# Mutating a nanobody against a bacterial cupin

A tyrosine on a loop marked this binding site, a surface otherwise made mostly of beta strands, on a cupin domain-containing protein from Dadabacteria bacterium. All structures and outcomes here were predicted by computation, not measured.

Target sequence: MHVKKIDDIESEVLESANGVSRQMLIGPDEGPNFSMRKLVIEPGGGIPAHTSGAEHEQYVLGGTARVGIGDQVYEVAKGDIVFIPAGELHWYEAYGEEPFELLSVLPNRDNEMVFAK

Starting nanobody: EVQLVESGGGLVEAGGSLRLSCVASGLTVEDYAMAWFRQVPGQEREFVSHIGSIGNIAYYADSVKGRFTISRDNAKNAMYLQMNELKPDDTAVYYCAAQKFRAAPVNNREAYAFWGQGTQVTVSS

Co-folded model of the target and the binder:
């Protein structure tokens, strides 16, 4: 299917994170080189520090969060663009009263999350 | 002209508390991300705490998390740092800082455009 509505895509809980769900918008079976996913982090939730072999290109759809990238910390909100270099340690902490919503595009290869201990 | 003026430093025994104040003129604290940094002689300024311009949400260095509380009072155009359970390692000059741009790293001293002159905190054992 070439055109989809986001409301028709099932959401799945990410067990490795706190209050995080994901929708696979364009998966590897549809787009062989890249996947597009939407992440939703509930207020007070987050994704623990981790690395990935794949770079991430991300757009903030809503809400607010702190994002750690290497040793730098950023506040991000709707309309902000986030780039995570391959291999870079990063984490997310959602805050405020609304869920943090993030569009993330990344290569299909080498994109497994490796959590810091 | 923008001025940030710190006060509330002093000498305190380990385990004690102090409250630092930062009063601003020439900027509206509500519109700025505000932070505290500290400096020991011979070292670079170290990030302590940040309070964001969006949502009034605090962020802390690991070394002070759970002991320090940053807050702001927009009516007084002021920011505060409540420091509890003070340790000798907290001895430093504490600086108030401000930055308007959200996309700048909150924990990097180079991201901040405006600085106070500092207030000394000394924690005795």
């Amino acid at each position: 299917m070439h055109v989809k509505k986001i409301d028709d895509i099932e959401s799945e809980v990410l067990e490795s994170a706190n209050g995080v769900s994901r929708q696979m918008l364009i998966g590897p079976d549809e787009g062989p080189n890249f996947s597009m996913r939407k992440l939703v982090i509930e207020p007070g939730g987050g994704i623990p520090a981790h690395t990935s072999g794949a770079e991430h290109e991300q757009y903030v759809l809503g809400g607010t969060a702190r994002v750690g990238i290497g040793d730098q910390v950023y506040e991000v909100a709707k309309g902000d663009i986030v780039f995570i270099p391959a291999g870079e340690l990063h984490w997310y902490e959602a805050y405020g009263e609304e869920p943090f919503e993030l569009l993330s595009v990344l290569p299909n290869r080498d994109n497994e999350m490796v959590f810091a201990k | 002209e923008v001025q940030l003026v710190e006060s509330g430093g002093g000498l305190v025994e380990a385990g004690g508390s102090l409250r630092l104040s930062c009063v601003a003129s020439g900027l509206t604290v509500e519109d700025y991300a505000m932070a505290w940094f500290r400096q020991v002689p011979g070292q670079e300024r170290e990030f302590v705490s940040h309070i964001g311009s969006i949502g009034n949400i605090a962020y802390y260095a690991d070394s002070v998390k759970g002991r320090f509380t940053i807050s702001r009072d927009n009516a007084k155009n002021a920011m505060y740092l409540q420091m509890n359970e003070l340790k000798p390692d907290d001895t430093a000059v504490y600086y108030c800082a401000a930055q308007k741009f959200r996309a700048a790293p909150v924990n990097n001293r180079e991201a901040y455009a405006f600085w106070g002159q500092g207030t000394q905190v000394t924690v005795s054992s």

Residues are numbered sequentially along each chain, not by an antibody scheme. At the start, the nanobody's CDR2 rested against that tyrosine, target Tyr95, while CDR3 ran along the target strand carrying Gln72 to Glu75. Each step mutated the best design so far, called the parent, and was compared with it.

## Step 1: Arg102Thr and Ala103Leu

Put simply, Arg102Thr with Ala103Leu was predicted to make the nanobody stick far less tightly. In the parent's CDR3, Arg102 lay against target Glu75 and formed a salt bridge with target Asp80, while Ala103 made no consistent contact. The variant could not be placed reliably on the target. Losing the charge pair was a plausible cause, although the two mutations were not separated.

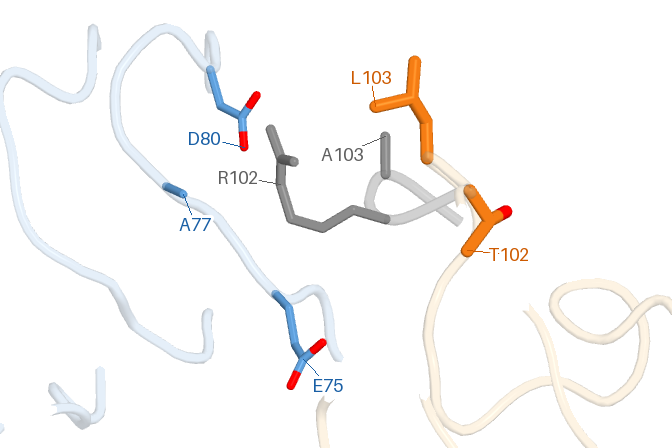
Arg102Thr and Ala103Leu, with old side chains in gray, new ones in orange, and target Glu75, Ala77 and Asp80 in blue. Only one of the repeated predictions is pictured each time, with dashes for its possible hydrogen bonds; the text counts only contacts that most of the models share.

## Step 2: Asn108Thr

Swapping in Asn108Thr left a much weaker predicted binder. This CDR3 asparagine had hydrogen-bonded to target Gln72, which threonine only grazed, and binder Arg102 also lost its packing against target Glu75. Threonine's hydroxyl sits closer to the backbone than asparagine's amide, so it may have lacked the reach.

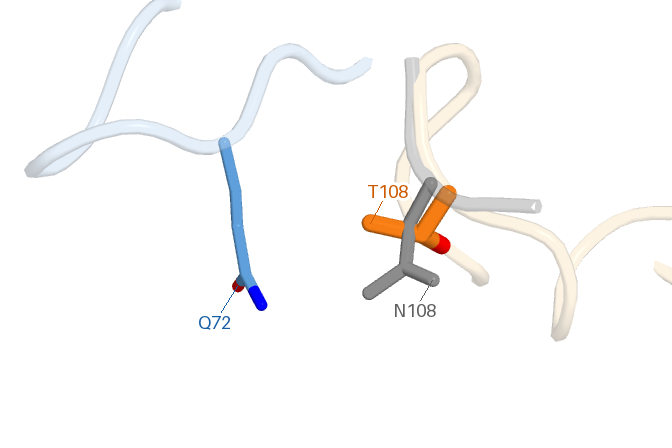
Asn108Thr beside target Gln72.

## Step 3: Asn107Met and Asn108His

The computed effect of Asn107Met with Asn108His was strongly unfavorable for binding. In CDR3, Asn107 had hydrogen-bonded to the backbone of target Asp71 and Val73 while nestling against Gln72 and Val73, and binder Asn108 had bonded to that same glutamine. With both amides replaced, no dependable binding mode emerged. Methionine is poorly suited to such bonds, but histidine may have contributed too.

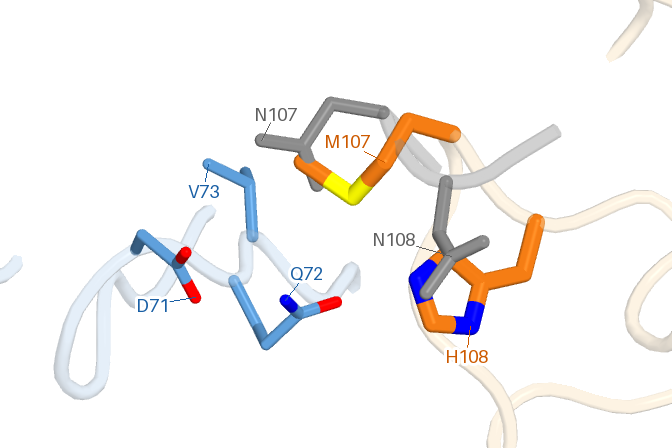
Asn107Met and Asn108His with target Asp71, Gln72 and Val73.

## Step 4: Asn107Leu

Asn107Leu alone made the nanobody hold on far less tightly in the prediction. The asparagine's bonds to the backbone of target Asp71 and Val73 gave way to an uncertain placement. Leucine is close to asparagine in size and branching but has no polar group, which suggested that hydrogen bonding mattered more here than filling space.

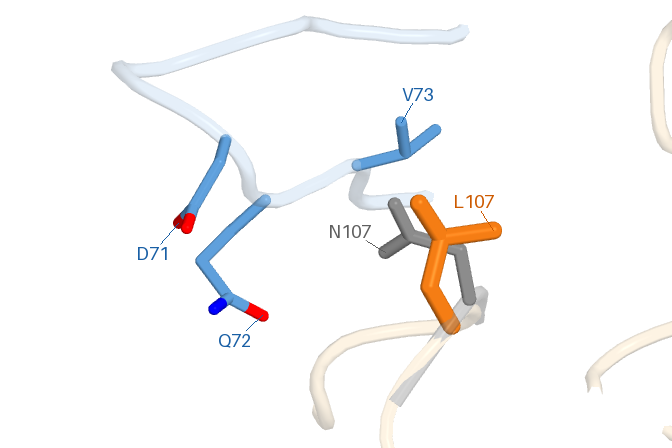
Asn107Leu with target Asp71, Gln72 and Val73.

## Step 5: Ile54Tyr and Asn107Ile

Introducing Ile54Tyr and Asn107Ile gave a much weaker modelled binder. Ile54, in CDR2, had only brushed target Thr64, Ala77 and Tyr95, and the variant found no convincing position. Isoleucine again removed the amide that gripped the target backbone, which could have accounted for the result, so the tyrosine's own effect stayed unknown. The starting design remained the parent.

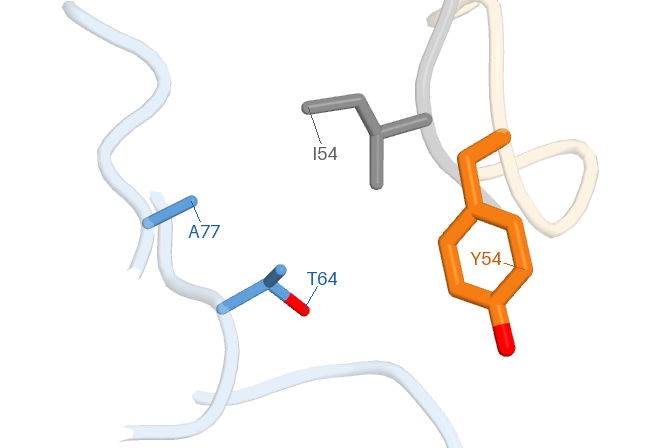
Ile54Tyr near target Thr64 and Ala77, with the variant laid onto the parent's pose.

## Step 6: Ile57Ser

The predicted effect of Ile57Ser was favorable for binding, and this variant became the parent. The CDR2 isoleucine had simply leaned on target Tyr95. Serine kept that contact and added a hydrogen bond to target Arg66. A small hydroxyl probably suited this spot, between an aromatic ring and a charged group, better than a hydrocarbon did.

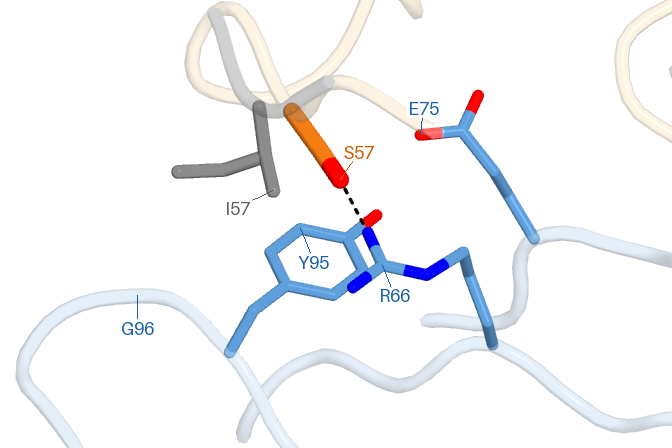
Ile57Ser among target Arg66, Glu75, Tyr95 and Gly96.

## Step 7: Pro105Ser

Pro105Ser was predicted to make the nanobody stick less tightly. Like the CDR3 proline, serine sat against target Gln72 and Tyr74, and it added hydrogen bonds to Gln72 and the backbone of target Val73. Elsewhere, binder Tyr59 lost contact with target Trp91. Proline restricts the backbone, and its hold on the loop's shape may have been worth more than the new bonds.

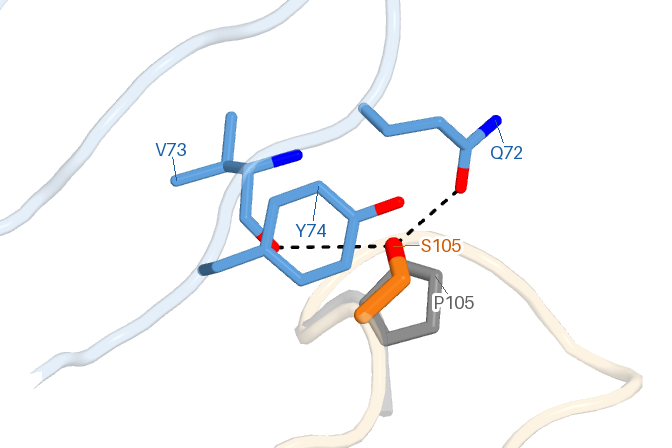
Pro105Ser against target Gln72, Val73 and Tyr74.

## Step 8: Arg102Glu

Swapping in Arg102Glu left a far weaker predicted binder. The salt bridge to target Asp80 disappeared, and the new glutamate made only glancing contact with target Glu75. Placing a negative charge near these acidic residues probably turned attraction into repulsion.

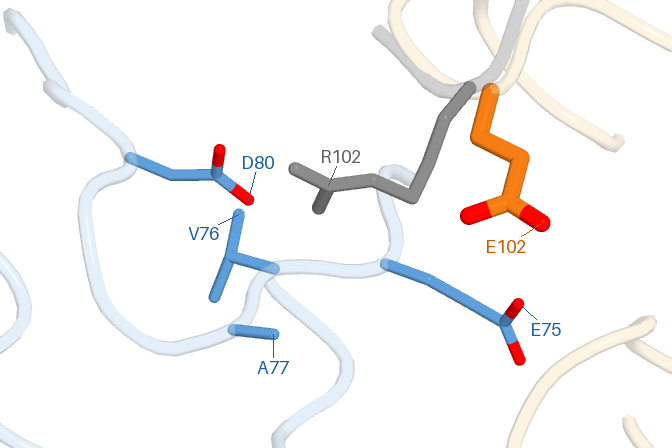
Arg102Glu with target Glu75, Val76, Ala77 and Asp80.

## Step 9: Arg102Tyr

For Arg102Tyr, the computed effect on binding was unfavorable. Tyrosine still reached target Asp80, touching it and hydrogen-bonding to it, and also bonded to the backbone of target Ala77. The penalty was smaller than with glutamate, suggesting that a neutral donor could replace part of what the salt bridge supplied.

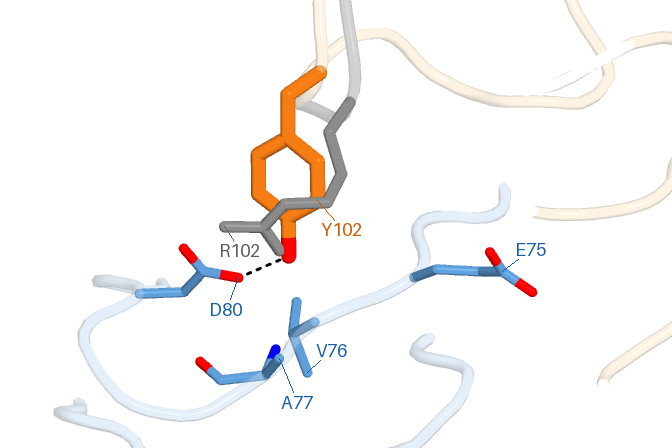
Arg102Tyr with target Glu75, Val76, Ala77 and Asp80.

## Step 10: Gly52Arg

Put simply, Gly52Arg loosened the nanobody's predicted grip. The CDR2 glycine had scarcely met target Glu75, whereas arginine formed a salt bridge with it, and binder Asn108 gained packing against target Gln72. These gains did not explain the result. Accommodating so long a side chain, and stripping water from its charge, may have cost more than the bridge returned.

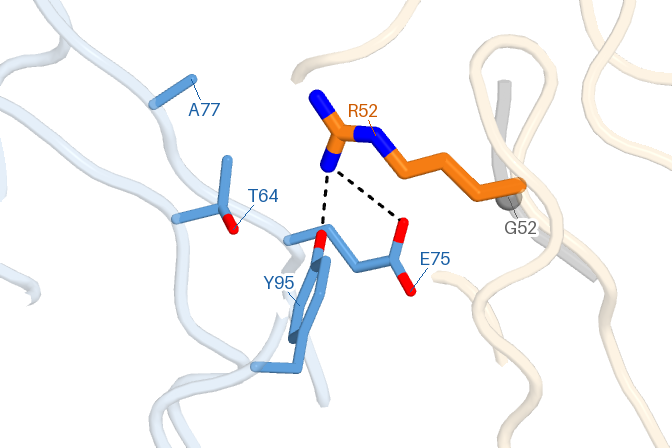
Gly52Arg among target Thr64, Glu75, Ala77 and Tyr95.

## Step 11: Gly52Ser and Val106Ile

Bringing in Gly52Ser and Val106Ile produced a stronger predicted binder, and both were carried forward alongside Ile57Ser. Where glycine had hardly touched, Ser52 hydrogen-bonded to target Glu75 and rested on target Tyr95. In CDR3, Ile106 preserved valine's packing and backbone-to-backbone hydrogen bond with target Val73. The new contacts were the serine's, but neither mutation was tried alone, so the credit belonged to the pair.

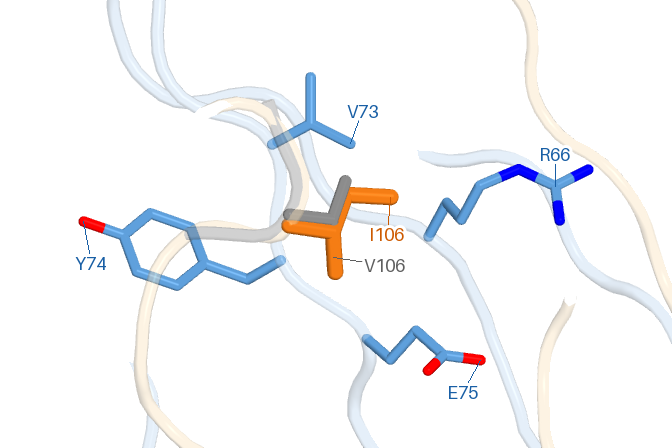
Val106Ile with target Arg66, Val73, Tyr74 and Glu75.

## Step 12: Ala104Gly

The modelled effect of Ala104Gly was favorable for binding, and it joined the parent. Alanine and glycine alike only skimmed target Val73 and Tyr74. The difference appeared nearby in CDR3, where Phe101 now settled against target Thr64, Glu75 and Ala77. Glycine's backbone freedom may have let the loop bring that ring onto the surface.

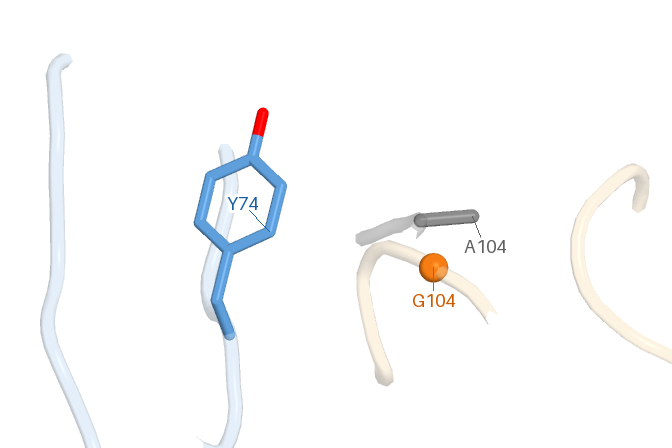
Ala104Gly beside target Tyr74.

## Step 13: Ser52Asp and Arg102Glu

Together, Ser52Asp and Arg102Glu were predicted to make the nanobody stick much less tightly. In the parent, Ser52 engaged target Glu75 and Tyr95, while Arg102 lay on target Ala77 and paired with Asp80. The variant had no trustworthy placement. Both mutations aimed acids at acids, but Arg102Glu had already been very costly alone, so the aspartate's share was unclear.

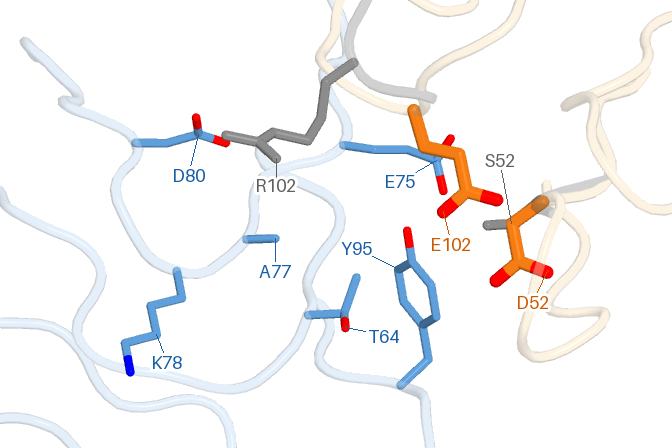
Ser52Asp and Arg102Glu laid onto the parent's pose, with target Thr64, Glu75, Ala77, Lys78, Asp80 and Tyr95.

## Step 14: Pro105Ile

Swapping in Pro105Ile left a far weaker computed binder. Isoleucine kept proline's contacts with target Gln72 and Tyr74. Binder Arg102 and Gly104 gained hydrogen bonds to the backbone of target Glu75, and binder Ile106 reached target Arg66. However, binder Phe101 came away from target Thr64, Glu75 and Ala77. As with serine, replacing proline added bonds but cost aromatic packing elsewhere, again hinting at a role in shaping the loop.

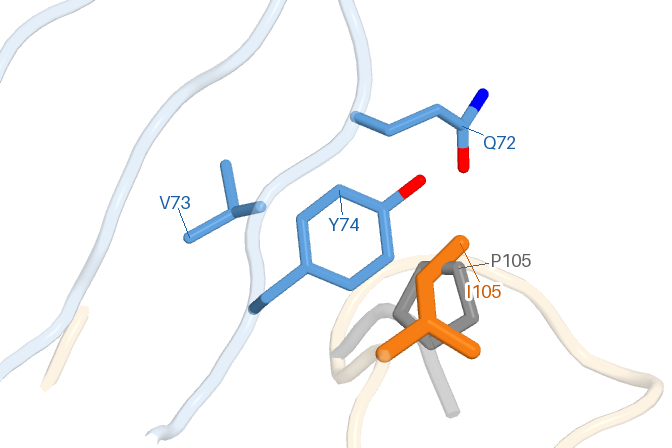
Pro105Ile against target Gln72, Val73 and Tyr74.

## Step 15: Ala33Lys and Ile106Pro

The predicted effect of Ala33Lys with Ile106Pro was strongly unfavorable for binding. Ala33, in CDR1, had been at the fringe of target Glu75, while Ile106 had lain against target Val73 and Glu75 and paired with the Val73 backbone. The variant could not be positioned with confidence. Proline lacks a backbone amide hydrogen and may have broken that pairing, though crowding by the lysine could not be excluded.

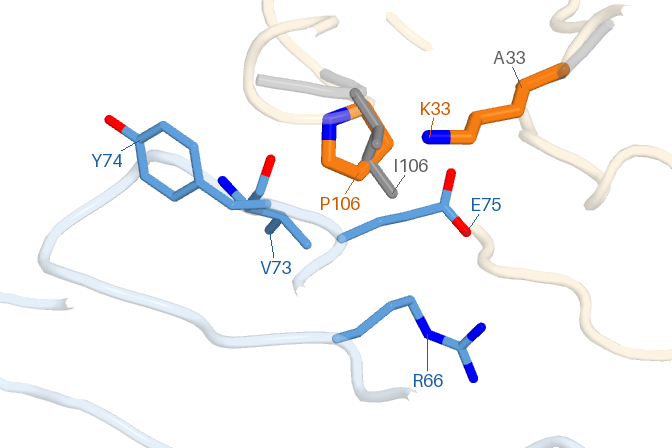
Ala33Lys and Ile106Pro laid onto the parent's pose, with target Arg66, Val73, Tyr74 and Glu75.

## The resulting design

The best design came from step 12 and carried Gly52Ser, Ile57Ser, Ala104Gly and Val106Ile. It was predicted to bind far better than the starting nanobody, with a confidently modelled interface.

Final sequence: EVQLVESGGGLVEAGGSLRLSCVASGLTVEDYAMAWFRQVPGQEREFVSHISSIGNSAYYADSVKGRFTISRDNAKNAMYLQMNELKPDDTAVYYCAAQKFRAGPINNREAYAFWGQGTQVTVSS

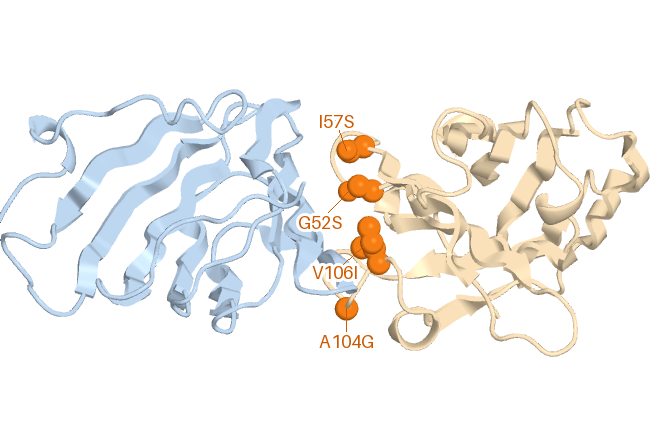
The whole final complex, with the target in pale blue, the nanobody in pale orange and side chains that differ from the start as orange spheres.

## What this target wants from a binder

The predictions favored a CDR3 fitted along the target strand around Val73. Binder position 106 paired with its backbone and carried a branched hydrophobic side chain, while binder Asn107 bonded to the backbone of target Asp71 and Val73. Arginine was preferred at binder position 102, facing target Asp80. Glycine at 104 and proline at 105 appeared to shape the loop so that binder Phe101 could lie on target Thr64, Glu75 and Ala77. Asparagine was preferred to threonine at binder position 108, although it was not a main contact in the final model.

In CDR2, the predictions favored small hydroxyl side chains beside target Tyr95: Ser57 bonding to target Arg66 and Ser52, introduced together with Ile106, bonding to target Glu75. Binder His50, Ile54 and Tyr59 supplied the surrounding packing, though none was tested alone.

The predictions disfavored removing or reversing the binder's charge at 102, hydrophobic residues at 107, arginine at 52, replacing proline at 105 and, less certainly, introducing proline at 106. An added hydrogen bond or salt bridge did not by itself ensure better predicted binding.